# Design review: a nanobody against a bacterial glyoxalase

The surface that this nanobody covered on its target, a bacterial glyoxalase, combined a hydrophobic patch with polar edges. Target Phe46, Leu48, Phe101, Trp103 and Trp115 made up the patch. One edge ran from target Asp93 to Asn98 and was acidic, while another ran from target Ser50 to Tyr58.

Target sequence: MAAILGLGGLFIKSEDPAAMGAWYKQVLGIDWGEYGAIFPHPDRGFTLISGFKHTSHYFDPSPLPVMLNLIVDDLDGMLDRVKAAGVEPLGRDDSDPNGRFGWLIDPWGLKIELWQPPAPAG

Starting nanobody: QLQLVESGGGLVQAGGSLRLSCTASGSLPFMGWFRQGPGKEREFVASINLIDDETYYVDSVKGRFTISRDNAKNTLYLQMNSLKSEDTAVYYCAATPGLIIDGAEHWGKGTRVTVSS

Predicted structure:
Amino acid sequence: MAAILGLGGLFIKSEDPAAMGAWYKQVLGIDWGEYGAIFPHPDRGFTLISGFKHTSHYFDPSPLPVMLNLIVDDLDGMLDRVKAAGVEPLGRDDSDPNGRFGWLIDPWGLKIELWQPPAPAG
Amino acid sequence: QLQLVESGGGLVQAGGSLRLSCTASGSLPFMGWFRQGPGKEREFVASINLIDDETYYVDSVKGRFTISRDNAKNTLYLQMNSLKSEDTAVYYCAATPGLIIDGAEHWGKGTRVTVSS
Repeated sequence: MAAILGLGGLFIKSEDPAAMGAWYKQVLGIDWGEYGAIFPHPDRGFTLISGFKHTSHYFDPSPLPVMLNLIVDDLDGMLDRVKAAGVEPLGRDDSDPNGRFGWLIDPWGLKIELWQPPAPAG
Repeated sequence: QLQLVESGGGLVQAGGSLRLSCTASGSLPFMGWFRQGPGKEREFVASINLIDDETYYVDSVKGRFTISRDNAKNTLYLQMNSLKSEDTAVYYCAATPGLIIDGAEHWGKGTRVTVSS
């Protein structure tokens, strides 16, 4: 029986894909090569595709109908990097049972959710 | 549209038990219980991640409350044992399609729990 095995990639249209890659490399430290970013499978967290109602404010202030979630190993360090690159984060949440979170908007209006999953239970 | 309906609240003496139920009209990957006591802000009580079955509890209820689910009935439970007067609150069920339960956009109307001494 045929099955979907998982998410193989996310592809984003841009007027200038090279500038997009450069921004993500500079601001988030993503290893963005000639053909994009290839992430190793992390040993924390998981991949989730889920639907929000069109009336949701969770993606605000982004006008786009999608939000990109990126797993990070150290939210504090990543947000320090973001600020050092001249980008002001939208906010953070350190108290959620599902981990620690930070948000920013890229120059093209895409909301990015940085997710530090909780440490494995004992 | 997703509906969350809590039930099972009531008056109980300290040391007693209650089981709250939250019936959902659909499934979302993250669900939890919150409560709001008189004159207080809403606070997190317990959550369950339905993808990997991890549960989380606020410290004040650990060992006394148990969150669980029945997927066949789309029902979330909160078993509350050894109740204390400080557990008096309106208890709300919450659900989110995202990862943050504290900022969930789907809430029930609540069920009142009163713990008398």

All structures and outcomes described here were computed from a structural model, and remain plausible but unmeasured predictions. Each trial applied its swaps to the best design so far. Residues are numbered sequentially along each chain, rather than by an antibody scheme.

## The long binding loop and its surroundings

Trial 1 put arginine in place of binder Asp102, which sat near the like charge of target Asp93 and made a backbone hydrogen bond to target Asp96. The variant was predicted to be about as good a binder as the starting design, and was not kept. The arginine only brushed target Asp93, Ser95 and Asp96, so it may have gained too little contact to matter.

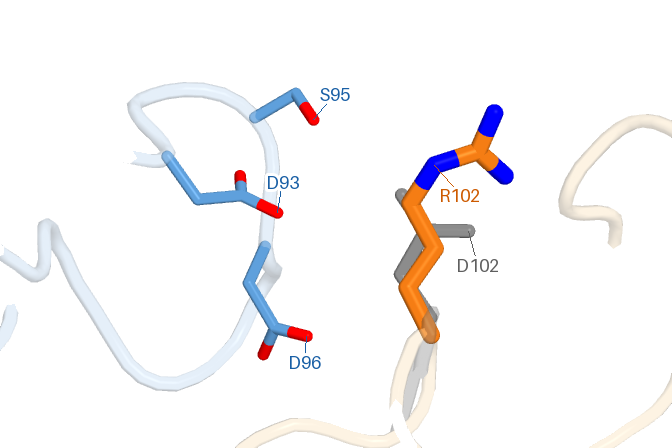
Arginine (orange) in place of binder Asp102 (gray), with target Asp93, Ser95 and Asp96 in blue. The close-ups each come from a single predicted structure, whose polar contacts are dashed; the text follows the consensus of the predictions, so the two can differ.

Trial 2 put arginine in place of binder Ile100, which lay against target Asp93, Asp96, Phe101 and Trp103. Carrying this swap, the nanobody was predicted to be a stronger binder, and it became the best design so far. Arg100 kept those contacts and added a salt bridge to target Asp93. Its long stem probably suited the aromatic rings, while its tip gave the carboxylate a polar partner that isoleucine could not offer.

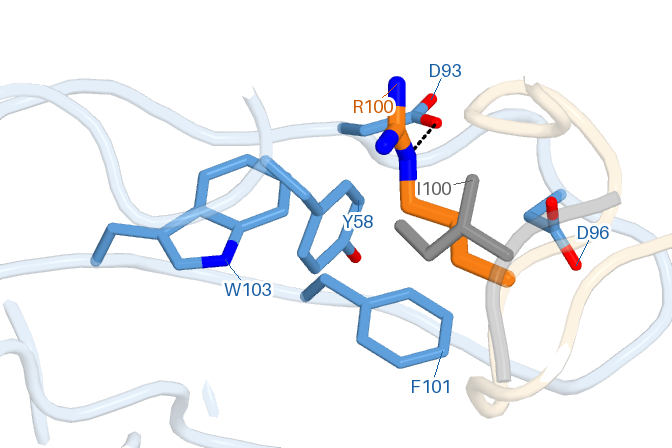
Arginine in place of binder Ile100, with target Tyr58, Asp93, Asp96, Phe101 and Trp103.

Trial 3 tried isoleucine in place of binder Gly98, which grazed target Leu48 and Phe52. The prediction classed the swap as strongly affinity-reducing, and glycine stayed. The model could not place this variant reliably, so no contacts could explain the result. A branched side chain may have lacked room, or the loop may have needed glycine's backbone freedom.

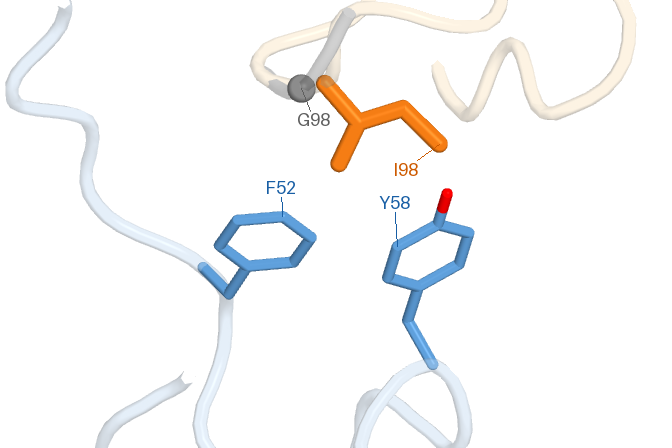
Isoleucine in place of binder Gly98, with target Phe52 and Tyr58.

Trial 4 put glycine in place of both Ser47 and Leu99 of the binder. Ser47 had only skimmed target Pro97. Leu99 had nestled against target Phe46, Leu48, Phe101 and Trp115, with a backbone hydrogen bond to target Asn98. With the glycines in place, predicted binding fell sharply, and both were dropped.

Gly47 made no lasting contact and Gly99 kept only the backbone bond. New contacts elsewhere, including binder Phe30 and Ile51 against target Leu48, did not compensate. Uncovering the hydrophobic patch and loosening the loop probably did the damage, although neither swap was tested alone.

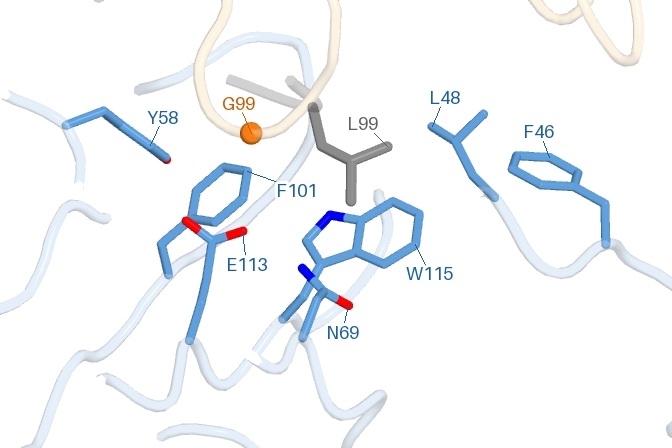
Glycine in place of binder Leu99, with target residues including Phe46, Leu48, Phe101 and Trp115.

Trial 5 combined asparagine in place of binder Ile51 with tyrosine in place of Arg100. The isoleucine had touched target Phe46, and the arginine had formed its salt bridge to target Asp93 amid Asp96, Phe101 and Trp103. Grafting the pair onto the best design so far left its modelled grip about the same, and neither was kept.

Asn51 lost steady contact. Tyr100 retained the arginine's neighbours, added target Tyr58 and hydrogen-bonded to target Asp93, suggesting that a neutral donor could stand in for the charge.

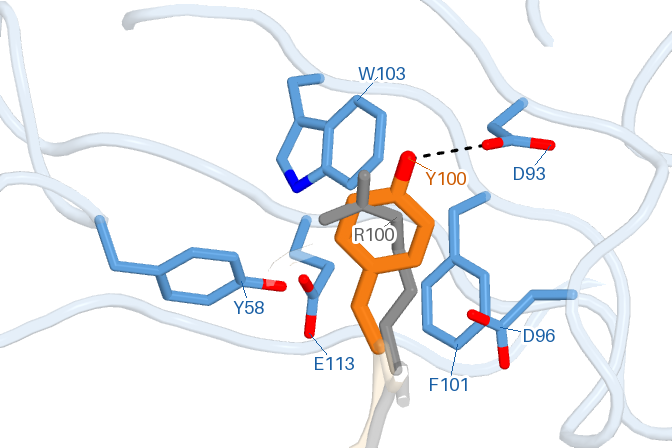
Tyrosine in place of binder Arg100, with target residues including Tyr58, Asp93, Phe101 and Trp103.

Trial 6 put asparagine in place of binder Tyr56, which rested on target Pro97, and alanine in place of the binder's own Pro97, which touched target Gly51 and Phe52 and made a backbone hydrogen bond to target Ser50. Where these swaps were made, computed affinity was preserved, and the design stayed as it was. Of those contacts only the one with target Gly51 disappeared, so smaller side chains apparently sufficed.

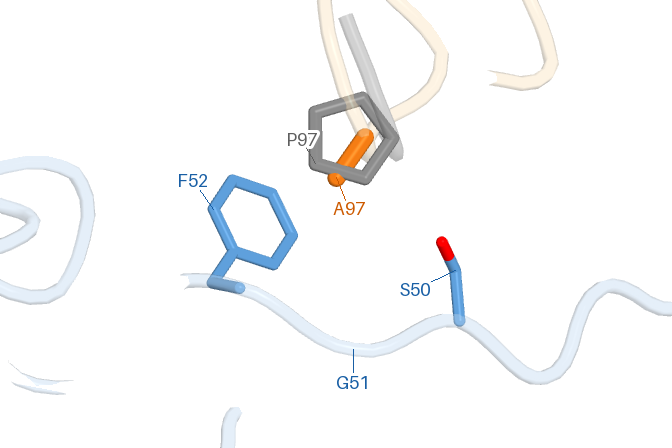
Alanine in place of binder Pro97, with target Ser50, Gly51 and Phe52.

## The rim of the interface

Trial 7 tried glutamate in place of binder Gly103, which lightly touched target Tyr58. The variant was predicted to bind about as well as the best design so far, and was not adopted. Glu103 likewise only brushed that tyrosine. Nearby contacts shifted, but the added carboxylate seemed to find no partner.

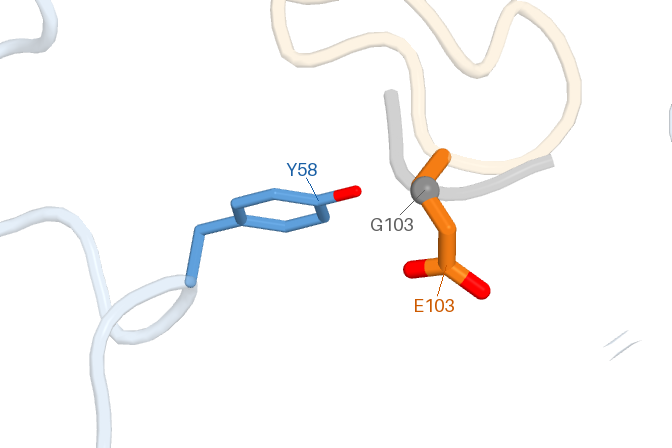
Glutamate in place of binder Gly103, with target Tyr58.

Trial 8 put glycine in place of binder Asp53, which had no consistent contact with the target. Carrying the glycine, the nanobody was expected to bind much as before, and aspartate stayed. Gly53 made no steady contact either, so the position probably lay outside the working interface.

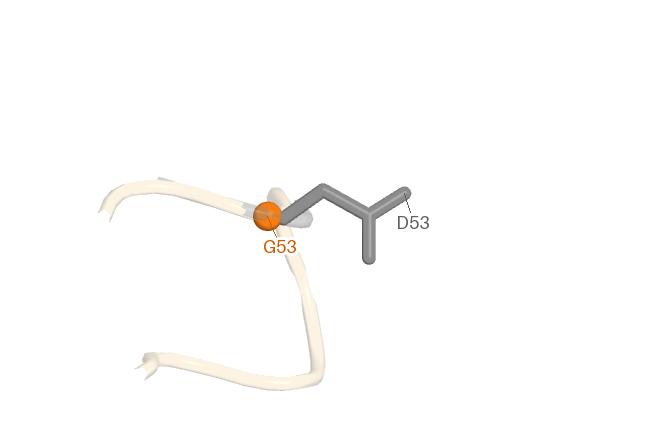
Glycine in place of binder Asp53, with no target residue near enough to be drawn.

Trial 9 put aspartate in place of binder Glu105, which lay against target Ser56 and hydrogen-bonded both to it and to the backbone of target His57. The swap was classed as affinity-reducing in the model and was discarded. Asp105 kept only the hydrogen bond to the serine. With the same charge on a shorter side chain, it probably could not reach the target's backbone.

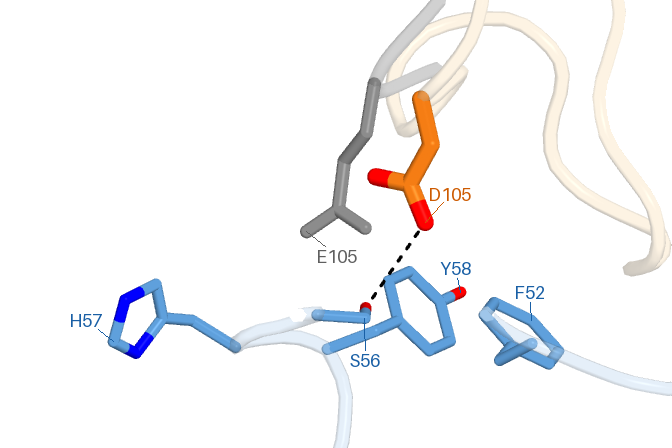
Aspartate in place of binder Glu105, with target Phe52, Ser56, His57 and Tyr58.

Trial 10 tried threonine in place of binder Ile51, which leaned on target Phe46. With threonine there, predicted binding stayed level, and isoleucine was retained. Thr51 had no steady hold on the target, like the asparagine in trial 5, which suggested that this hydrophobic contact contributed little.

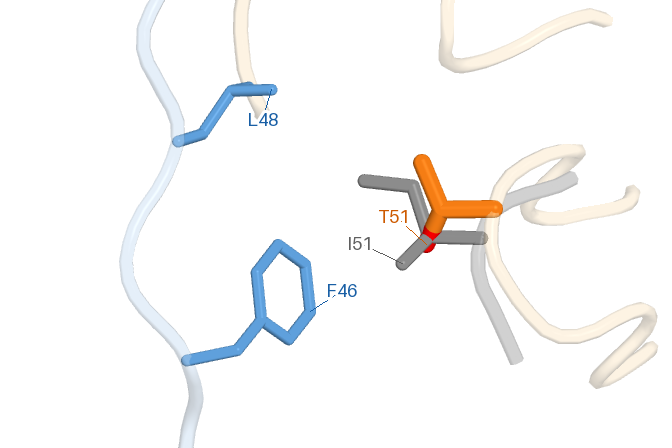
Threonine in place of binder Ile51, with target Phe46 and Leu48.

Trial 11 put lysine in place of binder Tyr56, which rested on target Pro97. Adding this swap to the best design so far left its computed grip essentially unchanged, and it was not carried forward. Lys56 lay against the same proline, so that contact apparently did not require an aromatic ring.

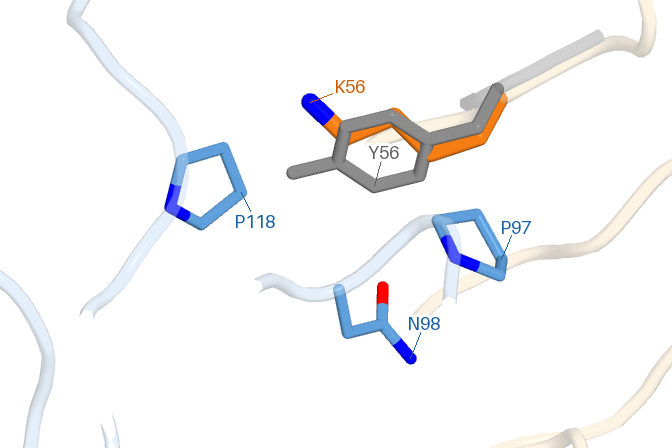
Lysine in place of binder Tyr56, with target Pro97, Asn98 and Pro118.

## The acidic edge around target Asp96

Trial 12 paired valine in place of binder Ile51, which touched target Phe46, with asparagine in place of binder Ile101, which lay on target Pro97 and made a backbone hydrogen bond to target Asp96. Where both swaps were made, predicted affinity slipped, and the pair was dropped.

Val51 still reached the phenylalanine. Asn101 kept the backbone bond and gained a hydrogen bond to target Asp96, but left the proline, and packing against target Gly51, Ser56 and Asp96 was lost elsewhere. Since position 51 had tolerated other swaps, the loss of nonpolar contact at 101 was the likelier cause, though it was not isolated.

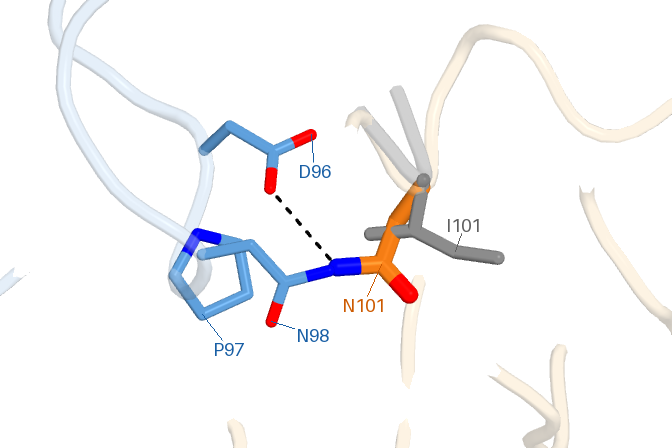
Asparagine in place of binder Ile101, with target Asp96, Pro97 and Asn98.

Trial 13 put arginine in place of binder Asp102, now next to Arg100. The aspartate had sat near the like charges of target Asp93 and Asp96, hydrogen-bonded to target Ser95, and met Asp96 through packing and a backbone bond. The variant was predicted to be a better binder, and it became the best design so far.

Arg102 kept the bonds and packing, settled against target Ser95 and also hydrogen-bonded to that serine's backbone. Relief of charge repulsion together with this closer fit probably explained the gain. The same swap had made only glancing contact in trial 1, so its value appeared to depend on the residue at binder position 100.

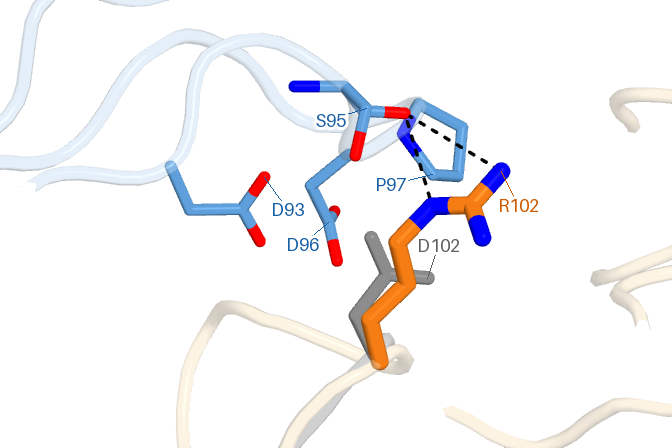
Arginine in place of binder Asp102, with target Asp93, Ser95, Asp96 and Pro97.

Trial 14 tried histidine in place of binder Arg100, which held its salt bridge to target Asp93 among Asp96, Phe101 and Trp103 and now also hydrogen-bonded to target Tyr58. Carrying histidine, the nanobody was predicted to bind about equally well, and arginine stayed. His100 touched all of these residues and hydrogen-bonded to target Tyr58 and Asp93. As with tyrosine, a sizeable side chain with a polar link to that aspartate seemed to be enough.

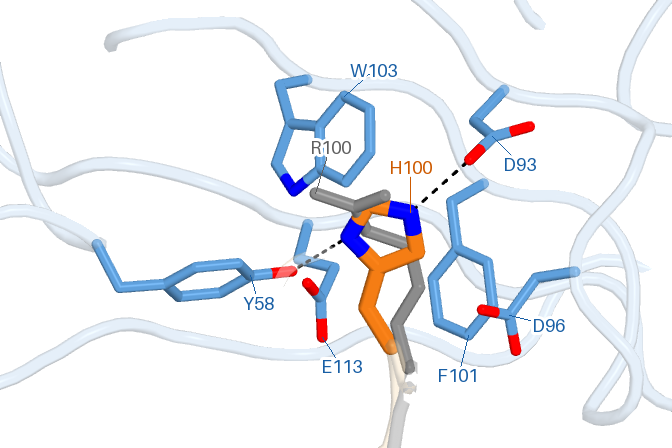
Histidine in place of binder Arg100, with target residues including Tyr58, Asp93, Phe101 and Trp103.

Trial 15 put tyrosine in place of both Ile101 and Glu105 of the binder. Ile101 had touched target Pro97 and made a backbone bond to Asp96, while Glu105 had hydrogen-bonded to target Ser56 and the backbones of His57 and Tyr58. With the tyrosines in place, modelled binding fell, and neither was kept.

Tyr101 preserved the old contacts and added target Asn98, whereas Tyr105 had no stable contact at all. This pointed to the glutamate's lost hydrogen bonds, although the paired swaps left the cause uncertain.

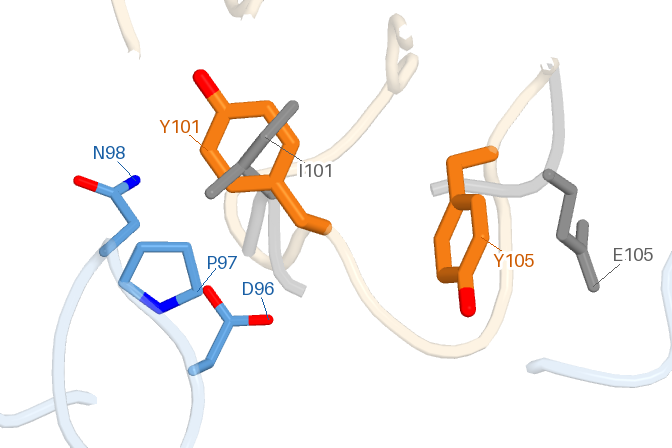
Tyrosine in place of binder Ile101 and Glu105, with the old binder laid onto the new pose and target Asp96, Pro97 and Asn98 drawn.

## The hydrophobic patch and its flanks

Trial 16 put isoleucine in place of binder Gly98, which in this design skimmed target Leu48, Ser50 and Phe52. The prediction classed it as strongly affinity-reducing, and it was discarded. Ile98 pressed against target Phe52 and Tyr58, but binder Glu105 lost its bonds to the backbones of target His57 and Tyr58. The added bulk probably displaced that anchor, in keeping with the crowding suspected in trial 3.

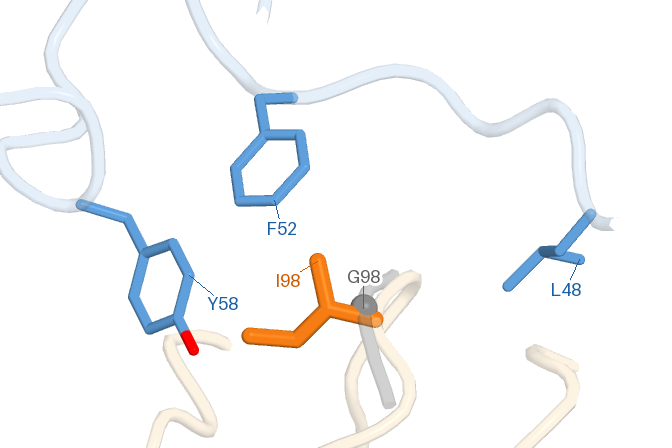
Isoleucine in place of binder Gly98, with target Leu48, Phe52 and Tyr58.

Trial 17 combined isoleucine in place of binder Leu99 with aspartate in place of Gly103. The leucine had covered target Phe46, Leu48, Phe101 and Trp115 and made a backbone bond to Asn98, and the glycine had grazed target Tyr58. Grafting these onto the best design so far loosened its predicted grip, so both were dropped.

Ile99 no longer reached target Phe46 or Leu48, and Asp103 found no steady partner. Binder Arg100 also lost its hydrogen bond to target Tyr58, and binder Glu105 its bond to the backbone of target His57. Either swap might have shifted the loop.

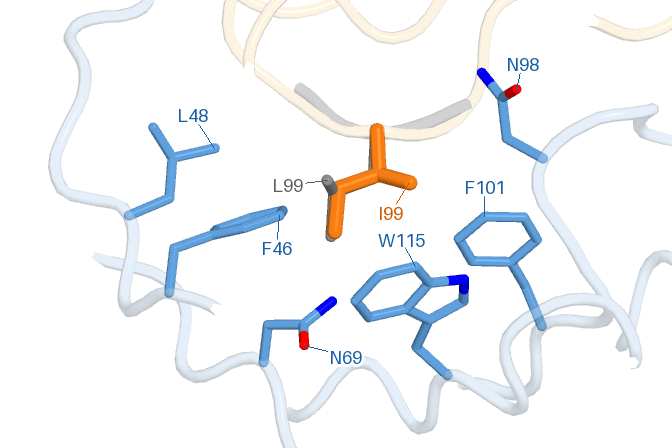
Isoleucine in place of binder Leu99, with target residues including Phe46, Leu48, Phe101 and Trp115.

Trial 18 combined arginine in place of binder Tyr56 with proline in place of Leu99. The tyrosine had rested on target Pro97, and the leucine had spanned target Phe46, Leu48, Phe101 and Trp115, with its backbone bond to Asn98. Where these swaps were made, computed affinity climbed, and the variant became the best design so far.

Arg56 kept target Pro97, extended to target Pro118 and Ala121, and hydrogen-bonded to the backbone of target Ala119. Pro99 held target Asn98, Phe101 and Trp115 but gave up Phe46 and Leu48, the latter now met by binder Ile51. Ile99 had given up the same residues, so that loss alone was unlikely to explain trial 17. The gain here could have come from arginine's reach, from proline stiffening the loop, or from both.

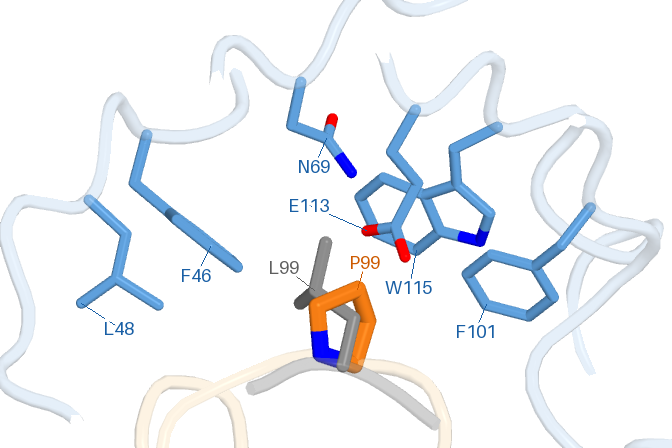
Proline in place of binder Leu99, with target residues including Phe46, Leu48, Phe101 and Trp115.

Trial 19 put glutamine in place of binder Glu105, which lay against target Ser56 and hydrogen-bonded to it and to the backbone of target His57. The variant was predicted to be a worse binder than the best design so far, and glutamate stayed. Gln105 kept the bond to the serine and touched target Phe52, but lost the backbone bond. Length alone was apparently insufficient, perhaps because a carboxylate accepts hydrogen bonds more strongly than an amide.

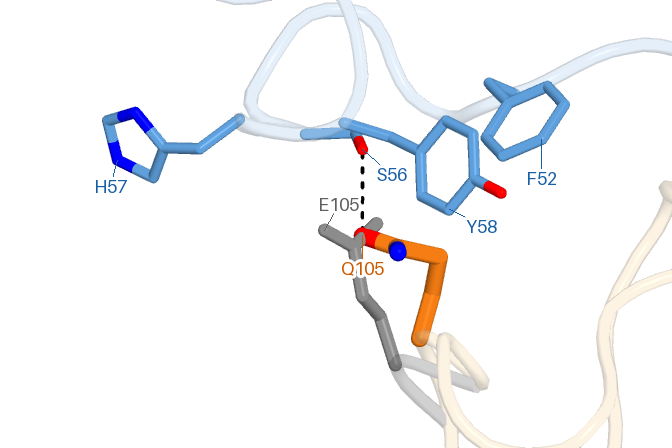
Glutamine in place of binder Glu105, with target Phe52, Ser56, His57 and Tyr58.

## The interface as a whole

The best design overall came from trial 18 and was predicted to bind far better than the start, with a confidently modelled interface. It carried arginine in place of Tyr56, Ile100 and Asp102, and proline in place of Leu99.

Final nanobody: QLQLVESGGGLVQAGGSLRLSCTASGSLPFMGWFRQGPGKEREFVASINLIDDETRYVDSVKGRFTISRDNAKNTLYLQMNSLKSEDTAVYYCAATPGPRIRGAEHWGKGTRVTVSS

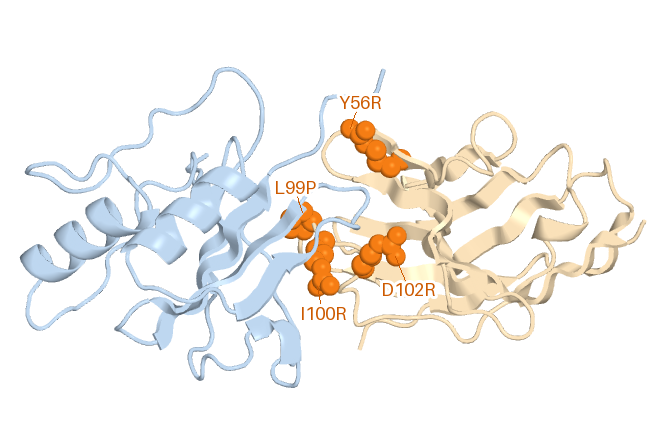
The final complex, with the target in pale blue, the binder in pale orange and the side chains that differ from the start as orange spheres.

The predictions favored an interface carried mainly by binder residues 97 to 105. At the acidic edge, they favored a large side chain at 100 that could both lie on the aromatic rings and bond to target Asp93: arginine, histidine or, in a paired swap, tyrosine. Beside Arg100, they preferred arginine to aspartate at 102, and probably a nonpolar contact from 101 to target Pro97.

Over the hydrophobic patch, the favored designs covered target Phe101 and Trp115 with leucine at 99, or with proline there when accompanied by arginine at 56. At the other edge they kept glutamate at 105, the only residue tried there that bonded to the backbone of target His57. Binder positions 51, 53 and 97 tolerated some change, as did 103 with glutamate.

The predictions argued against bulk like isoleucine's at 98 and against shortening or neutralizing Glu105. Less certainly, because the swaps came in pairs, they also argued against glycine or isoleucine at 99, asparagine at 101 and aspartate at 103.